# A nanobody against a glyoxalase superfamily protein

The surface covered by this nanobody (VHH) combined loops bearing acidic and aromatic side chains with a helical stretch near the target's C-terminus. The target was an alphaproteobacterial protein of the glyoxalase/bleomycin resistance protein/dioxygenase superfamily.

Target sequence: MTAALGRIVIYTKKIDQMAEFYSRHFGFSVHRPDGDRLVELRPRDFGLTILLHPAAAPQAEGQSLIKLVFDIEDVGSFCARSRANGLTFGKIHQADGYVFANARDPSRNPIQISSRAFAQP

Starting nanobody: QVQLVESGGGLVQAGGSLKVSCAASGRGIGRRIMAWFRQAPGKEREFVSGIDYGGSTLYADSVKGRFTISRDNTKNTVSLQMDSLKPEDTAVYYCAAGGGYAGSATDPNSYKYWGQGTQVTVSS

The predicted pose of the binder on its target:
Amino acid sequence: MTAALGRIVIYTKKIDQMAEFYSRHFGFSVHRPDGDRLVELRPRDFGLTILLHPAAAPQAEGQSLIKLVFDIEDVGSFCARSRANGLTFGKIHQADGYVFANARDPSRNPIQISSRAFAQP
Amino acid sequence: QVQLVESGGGLVQAGGSLKVSCAASGRGIGRRIMAWFRQAPGKEREFVSGIDYGGSTLYADSVKGRFTISRDNTKNTVSLQMDSLKPEDTAVYYCAAGGGYAGSATDPNSYKYWGQGTQVTVSS
Repeated sequence: MTAALGRIVIYTKKIDQMAEFYSRHFGFSVHRPDGDRLVELRPRDFGLTILLHPAAAPQAEGQSLIKLVFDIEDVGSFCARSRANGLTFGKIHQADGYVFANARDPSRNPIQISSRAFAQP
Repeated sequence: QVQLVESGGGLVQAGGSLKVSCAASGRGIGRRIMAWFRQAPGKEREFVSGIDYGGSTLYADSVKGRFTISRDNTKNTVSLQMDSLKPEDTAVYYCAAGGGYAGSATDPNSYKYWGQGTQVTVSS
């Protein structure tokens, strides 16, 4: 018996901007349960749910040592489409058998798109 | 490139069972989302079932409880066990492999690679 990693909690002072960002650029649906401070970003079909939690006033942005990575086979096309929609990734980096590009969300957390999942062993 | 070949289609009586399989040749299926779609005469291609690399599954409401999708990442195969078959299940069944777009698993445009299909016919 094993426990699955089901959810990631992101603390943010910018809940609405973060929800719009992940919905717009990565296809999450936004759910705001009545009486709950948390906003749920549910993946369209597969993947982890992201929970947006209000951050305490003194908590600084951009301090996460964790990077969210989204699996995309055609990184170049995704970058082009994202730029047209208001998200600019950095340069596309070539690794051994795959490519990736980095950006930050509105709370300055690091994110990446990567084709590593589609590389052959 | 991934090449997909379906097999296991045929004629079966209503209430019966059938298993269709999809074998990937060339580079295999990797960590792709895999899916089955079907197309009946005069209808659009519709989502049947999907499965991600980790084994999480998704089913169209019309087949939930009757169909079971599975994958073997070592053999690069995806299978669909179809039980309690109905005449309405008659269609060409297509195996599909995701191409990395951030789209819906039920949208055919989310899938880059397709097989040529296998016919399933359910008689009354």

All structures and binding outcomes here were computed, not measured. Residues are numbered sequentially along each chain, without an antibody numbering scheme.

In the starting model, the binder's CDR1 lay along the target's C-terminal stretch, with Arg27 against Gln120, Arg31 against Ala117 and Arg32 against Phe118. Binder Arg32 and Lys112 formed salt bridges with target Glu73. Binder Ile33, Asp52, Ser56, Leu58 and Ala105 gathered around target Phe46. Each mutant was made from, and compared with, the best design at that point, called the template.

## CDR3 beside the target's charged loops

Introduced into the starting binder, Y101L+S104R was a predicted improvement for binding. Binder Ser104 had rested against target Arg44. The longer arginine kept that contact, despite the like charges, and also reached target Asp45, lying against it and forming a salt bridge. Binder Tyr101 had only grazed target Arg81, and leucine made a similarly faint contact with target Glu73. The salt bridge was a plausible source of the gain, but neither mutation was tested alone. Both were carried forward into the template.

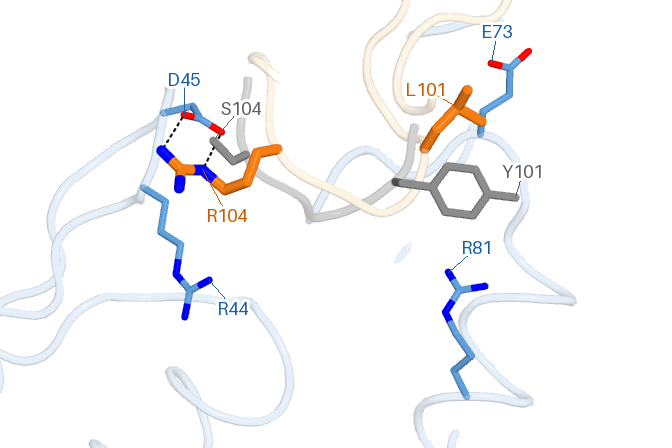
Y101L+S104R, with the old side chains in gray, the new ones in orange, and target Arg44, Asp45, Glu73 and Arg81 in blue. These views use one predicted model apiece and draw its polar contacts as dashes; the text goes by what most predictions agree on, which may be fewer bonds.

Under G100A, the modelled interface became weaker. Binder Gly100 had made a main-chain hydrogen bond to the backbone of target Glu73, whereas alanine only brushed target Asp71 and Ile72. Glycine allows close approaches and backbone angles that other residues disfavor, so even a methyl group may have shifted this part of the loop. Gly100 was kept.

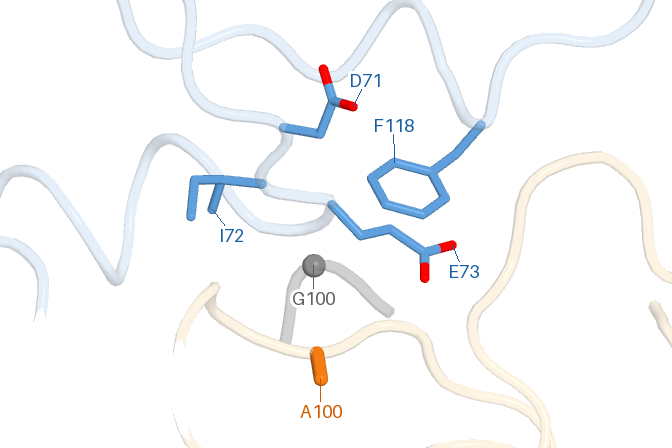
G100A, shown with target Asp71, Ile72, Glu73 and Phe118.

## CDR2 and CDR1 at target Phe46 and Glu73

With D52I, the binder's predicted hold on the target loosened greatly. Asp52 in CDR2 had sat against the ring of target Phe46, and the mutant could not be placed reliably on the target. A hydrophobic residue might seem a natural partner for phenylalanine, but the branched shape or the loss of polarity may have disturbed the site that received the ring.

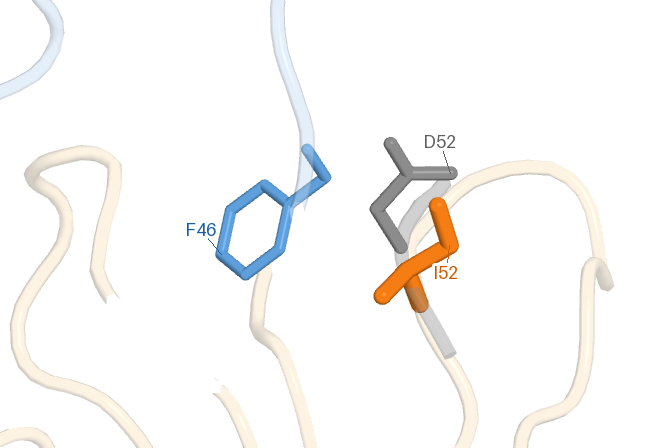
D52I beside target Phe46.

The next change was R32P, and the computed outcome was a decline in binding. Binder Arg32 had both paired with target Glu73 and leaned on target Phe118. Proline lost the salt bridge and kept only a trace of the ring contact. Elsewhere, binder Tyr53 gained a hydrogen bond to target Asp71 and settled against it and Ala117, while binder Arg31, Ser56 and Lys112 lost contacts with target Ala117, Phe46 and Glu73, respectively. This suggested a shifted interface whose new contacts did not repay the losses.

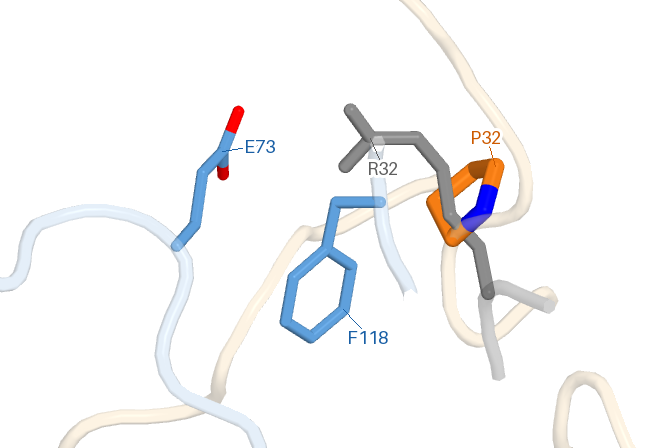
R32P, with target Glu73 and Phe118.

The predicted effect of D52W on binding was strongly unfavorable. Where binder Asp52 had met target Phe46, tryptophan might have offered aromatic stacking, but no dependable model of the complex emerged. As with isoleucine, a larger, less polar side chain seemed a poor fit here.

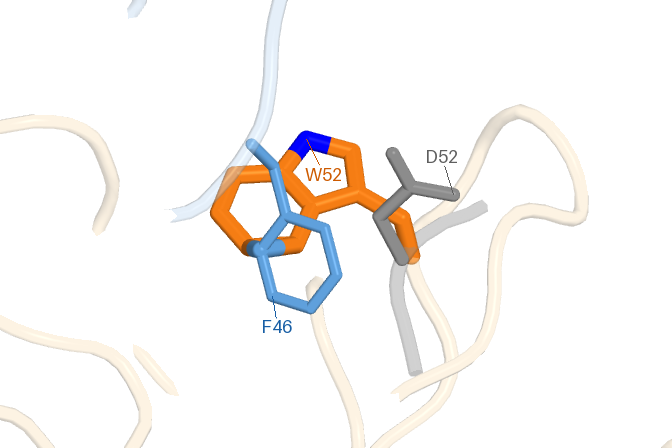
D52W next to target Phe46.

Taken alone, the I51E mutant was expected to bind less tightly than the template. Binder residue 51 made only marginal contact with target Phe46 before and after, yet the salt bridge from binder Lys112 to target Glu73 disappeared. This isoleucine usually faces the core of a nanobody, so a charge there may have unsettled the binding loops indirectly. The template stayed as it was.

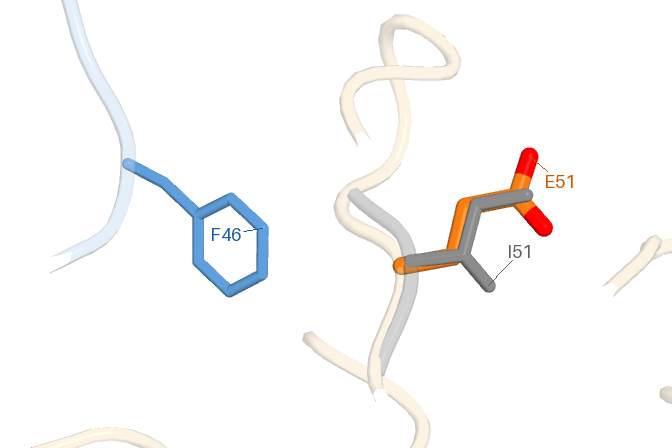
I51E, shown with target Phe46.

## CDR1 along the target's C-terminal helix

Placed in the template, R31L was a large setback for predicted binding. Binder Arg31 had lain against target Ala117, with a hydrogen bond joining their backbones. The leucine mutant had no well-defined position on the target. Leucine has the same backbone groups, so the difference presumably came from replacing a polar side chain with a purely hydrophobic one.

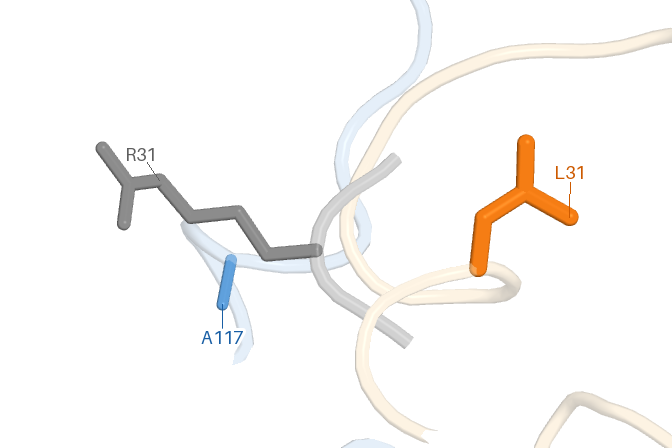
R31L laid onto the earlier design's pose, with target Ala117.

Under R32A, the computed interface became much weaker. Alanine lacked both the charge that binder Arg32 had offered target Glu73 and the long chain it had laid on target Phe118, and the binding mode became uncertain. Together with the proline mutant, this pointed to a need for the arginine side chain, although the contacts did not explain why alanine fared worse than proline.

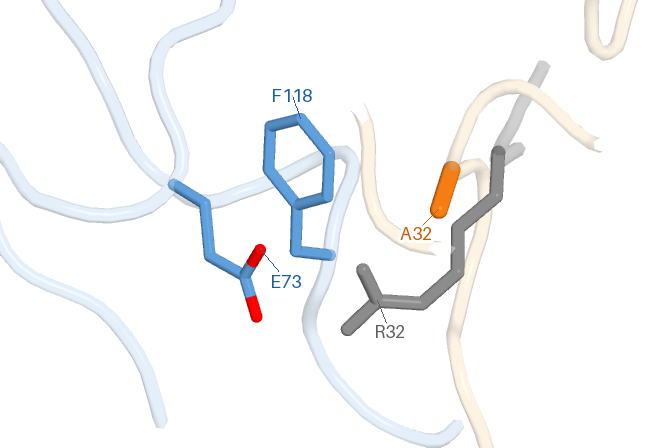
R32A near target Glu73 and Phe118.

With R31S, the modelled hold on the target tightened. Like the arginine, binder Ser31 rested on target Ala117, but the hydrogen bond to that residue's backbone now came from the side-chain hydroxyl instead of the main chain. Binder Gly28 gained a backbone hydrogen bond with target Gln120. At target Glu73, a hydrogen bond from binder Tyr113 appeared while the Lys112 salt bridge was lost. A small polar residue may have let CDR1 settle more closely along the target. This mutant became the template.

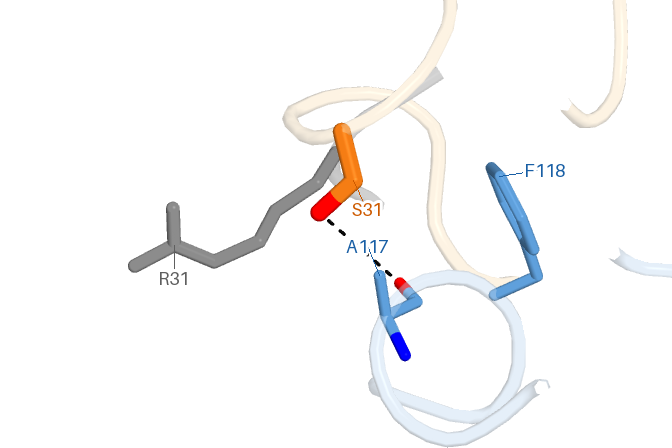
R31S, with target Ala117 and Phe118.

## The rim around target Phe46

The binder then received R32L+D52E, and the outcome was a steep decline in predicted binding. In the template, binder Arg32 engaged target Glu73 and Phe118, and binder Asp52 met target Phe46. The double mutant gave no trustworthy arrangement of the two proteins. Other replacements of Arg32 had already been costly, so the result could not show whether the longer glutamate was tolerable at position 52.

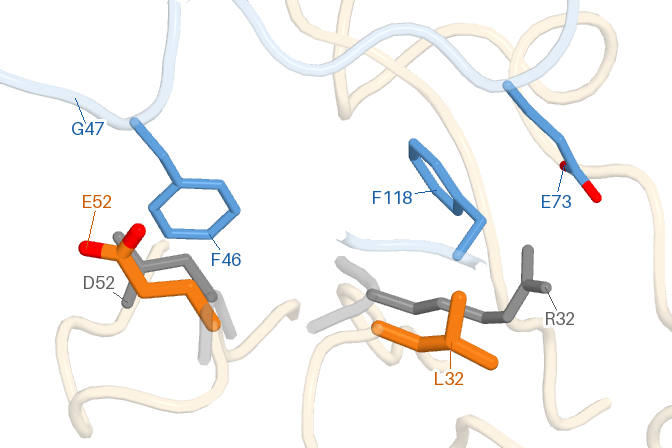
R32L+D52E, shown with target Phe46, Gly47, Glu73 and Phe118.

The computed effect of S56D on binding was about neutral. Serine and aspartate at binder position 56 both lay against target Phe46. The added charge found no salt-bridge partner and apparently carried little penalty, as might be expected if it remained open to solvent. The template kept Ser56.

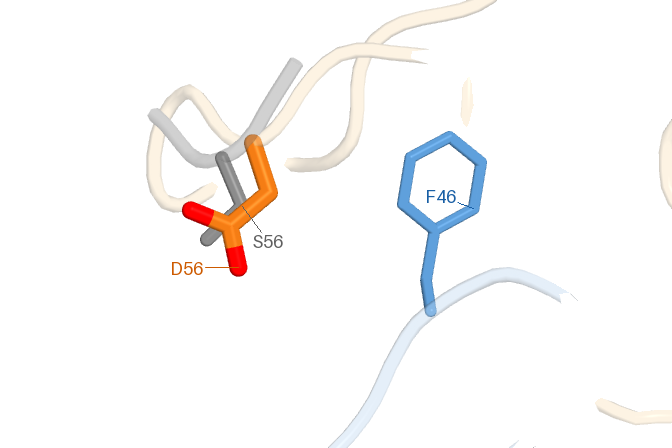
S56D beside target Phe46.

On its own, the T57V mutant was expected to bind about as tightly as the template. Binder Thr57 only skimmed target Phe46, and so did valine. The two side chains have nearly the same shape, and exchanging a hydroxyl for a methyl seemed to matter little at this peripheral position. The mutation was not carried forward.

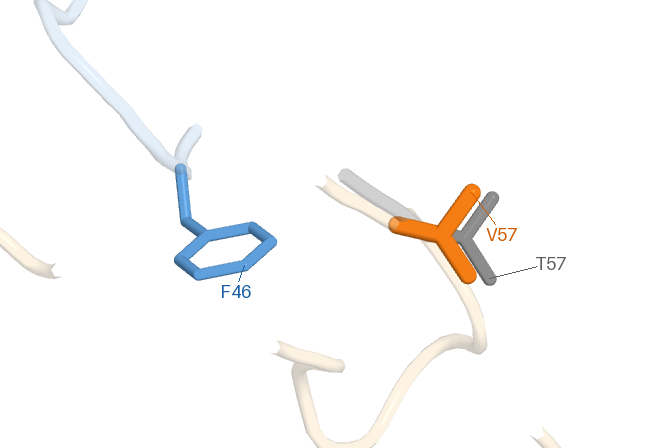
T57V, with target Phe46.

Introduced into the template, D52N was a setback for modelled binding. Binder Asn52 still sat against target Phe46, as aspartate had, so that contact did not explain the loss. Asparagine preserved size and polarity but removed the charge, and it cost less than isoleucine or tryptophan had. One reading was that both compactness and the carboxylate helped to shape CDR2 around the ring. Asp52 stayed.

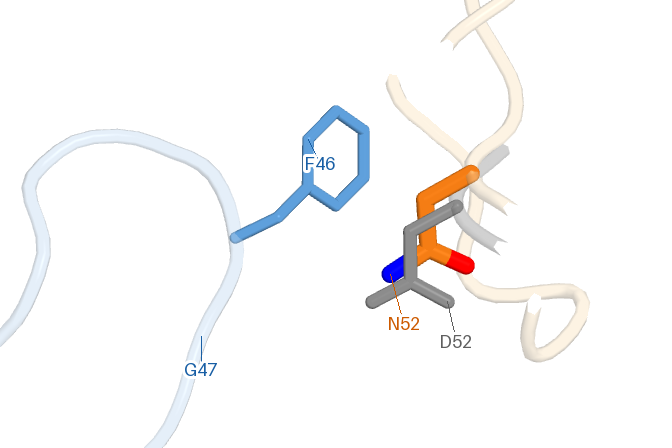
D52N near target Phe46 and Gly47.

## CDR1 at target Ala117, and the base of CDR3

Under S31M, the predicted interface became far weaker. Methionine had no hydroxyl to reproduce the hydrogen bond from binder Ser31 to the backbone of target Ala117, and the mutant found no convincing placement. Length alone was an unlikely cause, because arginine had been accommodated. Leucine and methionine had both fared badly, which suggested that this position needed polarity.

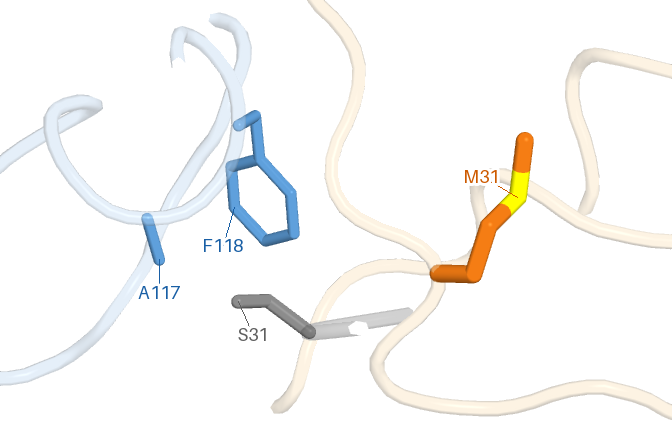
S31M laid onto the earlier design's pose, with target Ala117 and Phe118.

With G98I, the binder's computed hold tightened. Neither glycine nor isoleucine at binder position 98 made persistent contact with the target, but the neighboring backbone changed its pairing. Binder Gly99, which in this template made the main-chain hydrogen bond to target Glu73, gave it up. Binder Gly100 gained backbone hydrogen bonds with target Glu73 and Asp74. A branched side chain restricts the backbone far more than glycine does, so isoleucine may have steadied CDR3 in a more suitable shape. The mutation was kept.

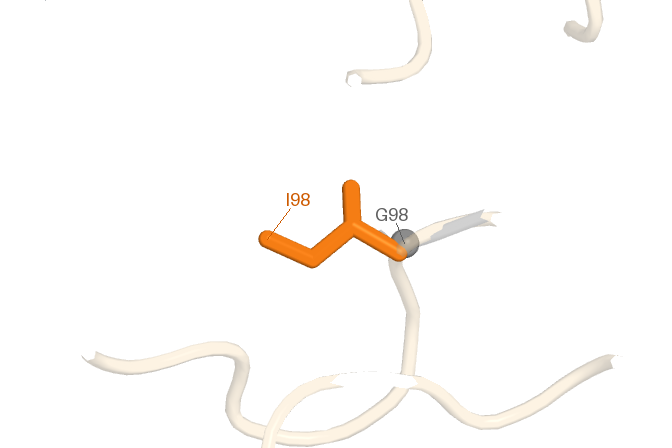
G98I, with no target residue close enough to be drawn.

## The whole interface

The best design overall was R31S+G98I+Y101L+S104R. It was predicted to bind far better than the starting nanobody, and its interface was modelled with confidence.

Final sequence: QVQLVESGGGLVQAGGSLKVSCAASGRGIGSRIMAWFRQAPGKEREFVSGIDYGGSTLYADSVKGRFTISRDNTKNTVSLQMDSLKPEDTAVYYCAAIGGLAGRATDPNSYKYWGQGTQVTVSS

In this model, binder Leu101 lay against Ser77 and Phe78 on a target helix. Binder Arg27 rested on target Ala119 and donated a hydrogen bond to the backbone of target Gly97.

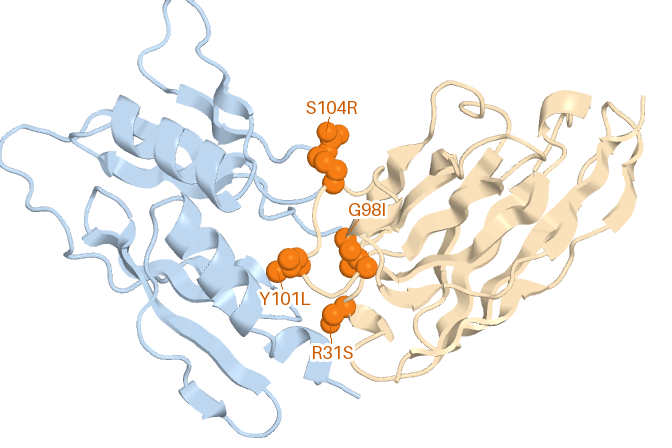
The whole final complex, with the target in pale blue, the binder in pale orange and the side chains that differ from the start as orange spheres.

Along the target's C-terminal helix, the predictions favored a small hydrogen-bonding residue at binder position 31, next to an arginine at 32 that spanned target Phe118 and Glu73. Around target Phe46, they favored aspartate at binder position 52, accompanied by Ile33, Leu58 and Ala105, which were never varied. Binder positions 56 and 57 each tolerated the one substitution tried.

In CDR3, the predictions favored glycine at 100 for backbone pairing with target Glu73 and Asp74, apparently supported by isoleucine at 98. Leucine at 101 and arginine at 104 were favored as a pair, with the arginine reaching target Asp45. The changes to avoid, by these predictions, were hydrophobic side chains at binder positions 31 and 52, loss of the charge at 52, replacement of Arg32, an acidic residue at 51 and added bulk at 100.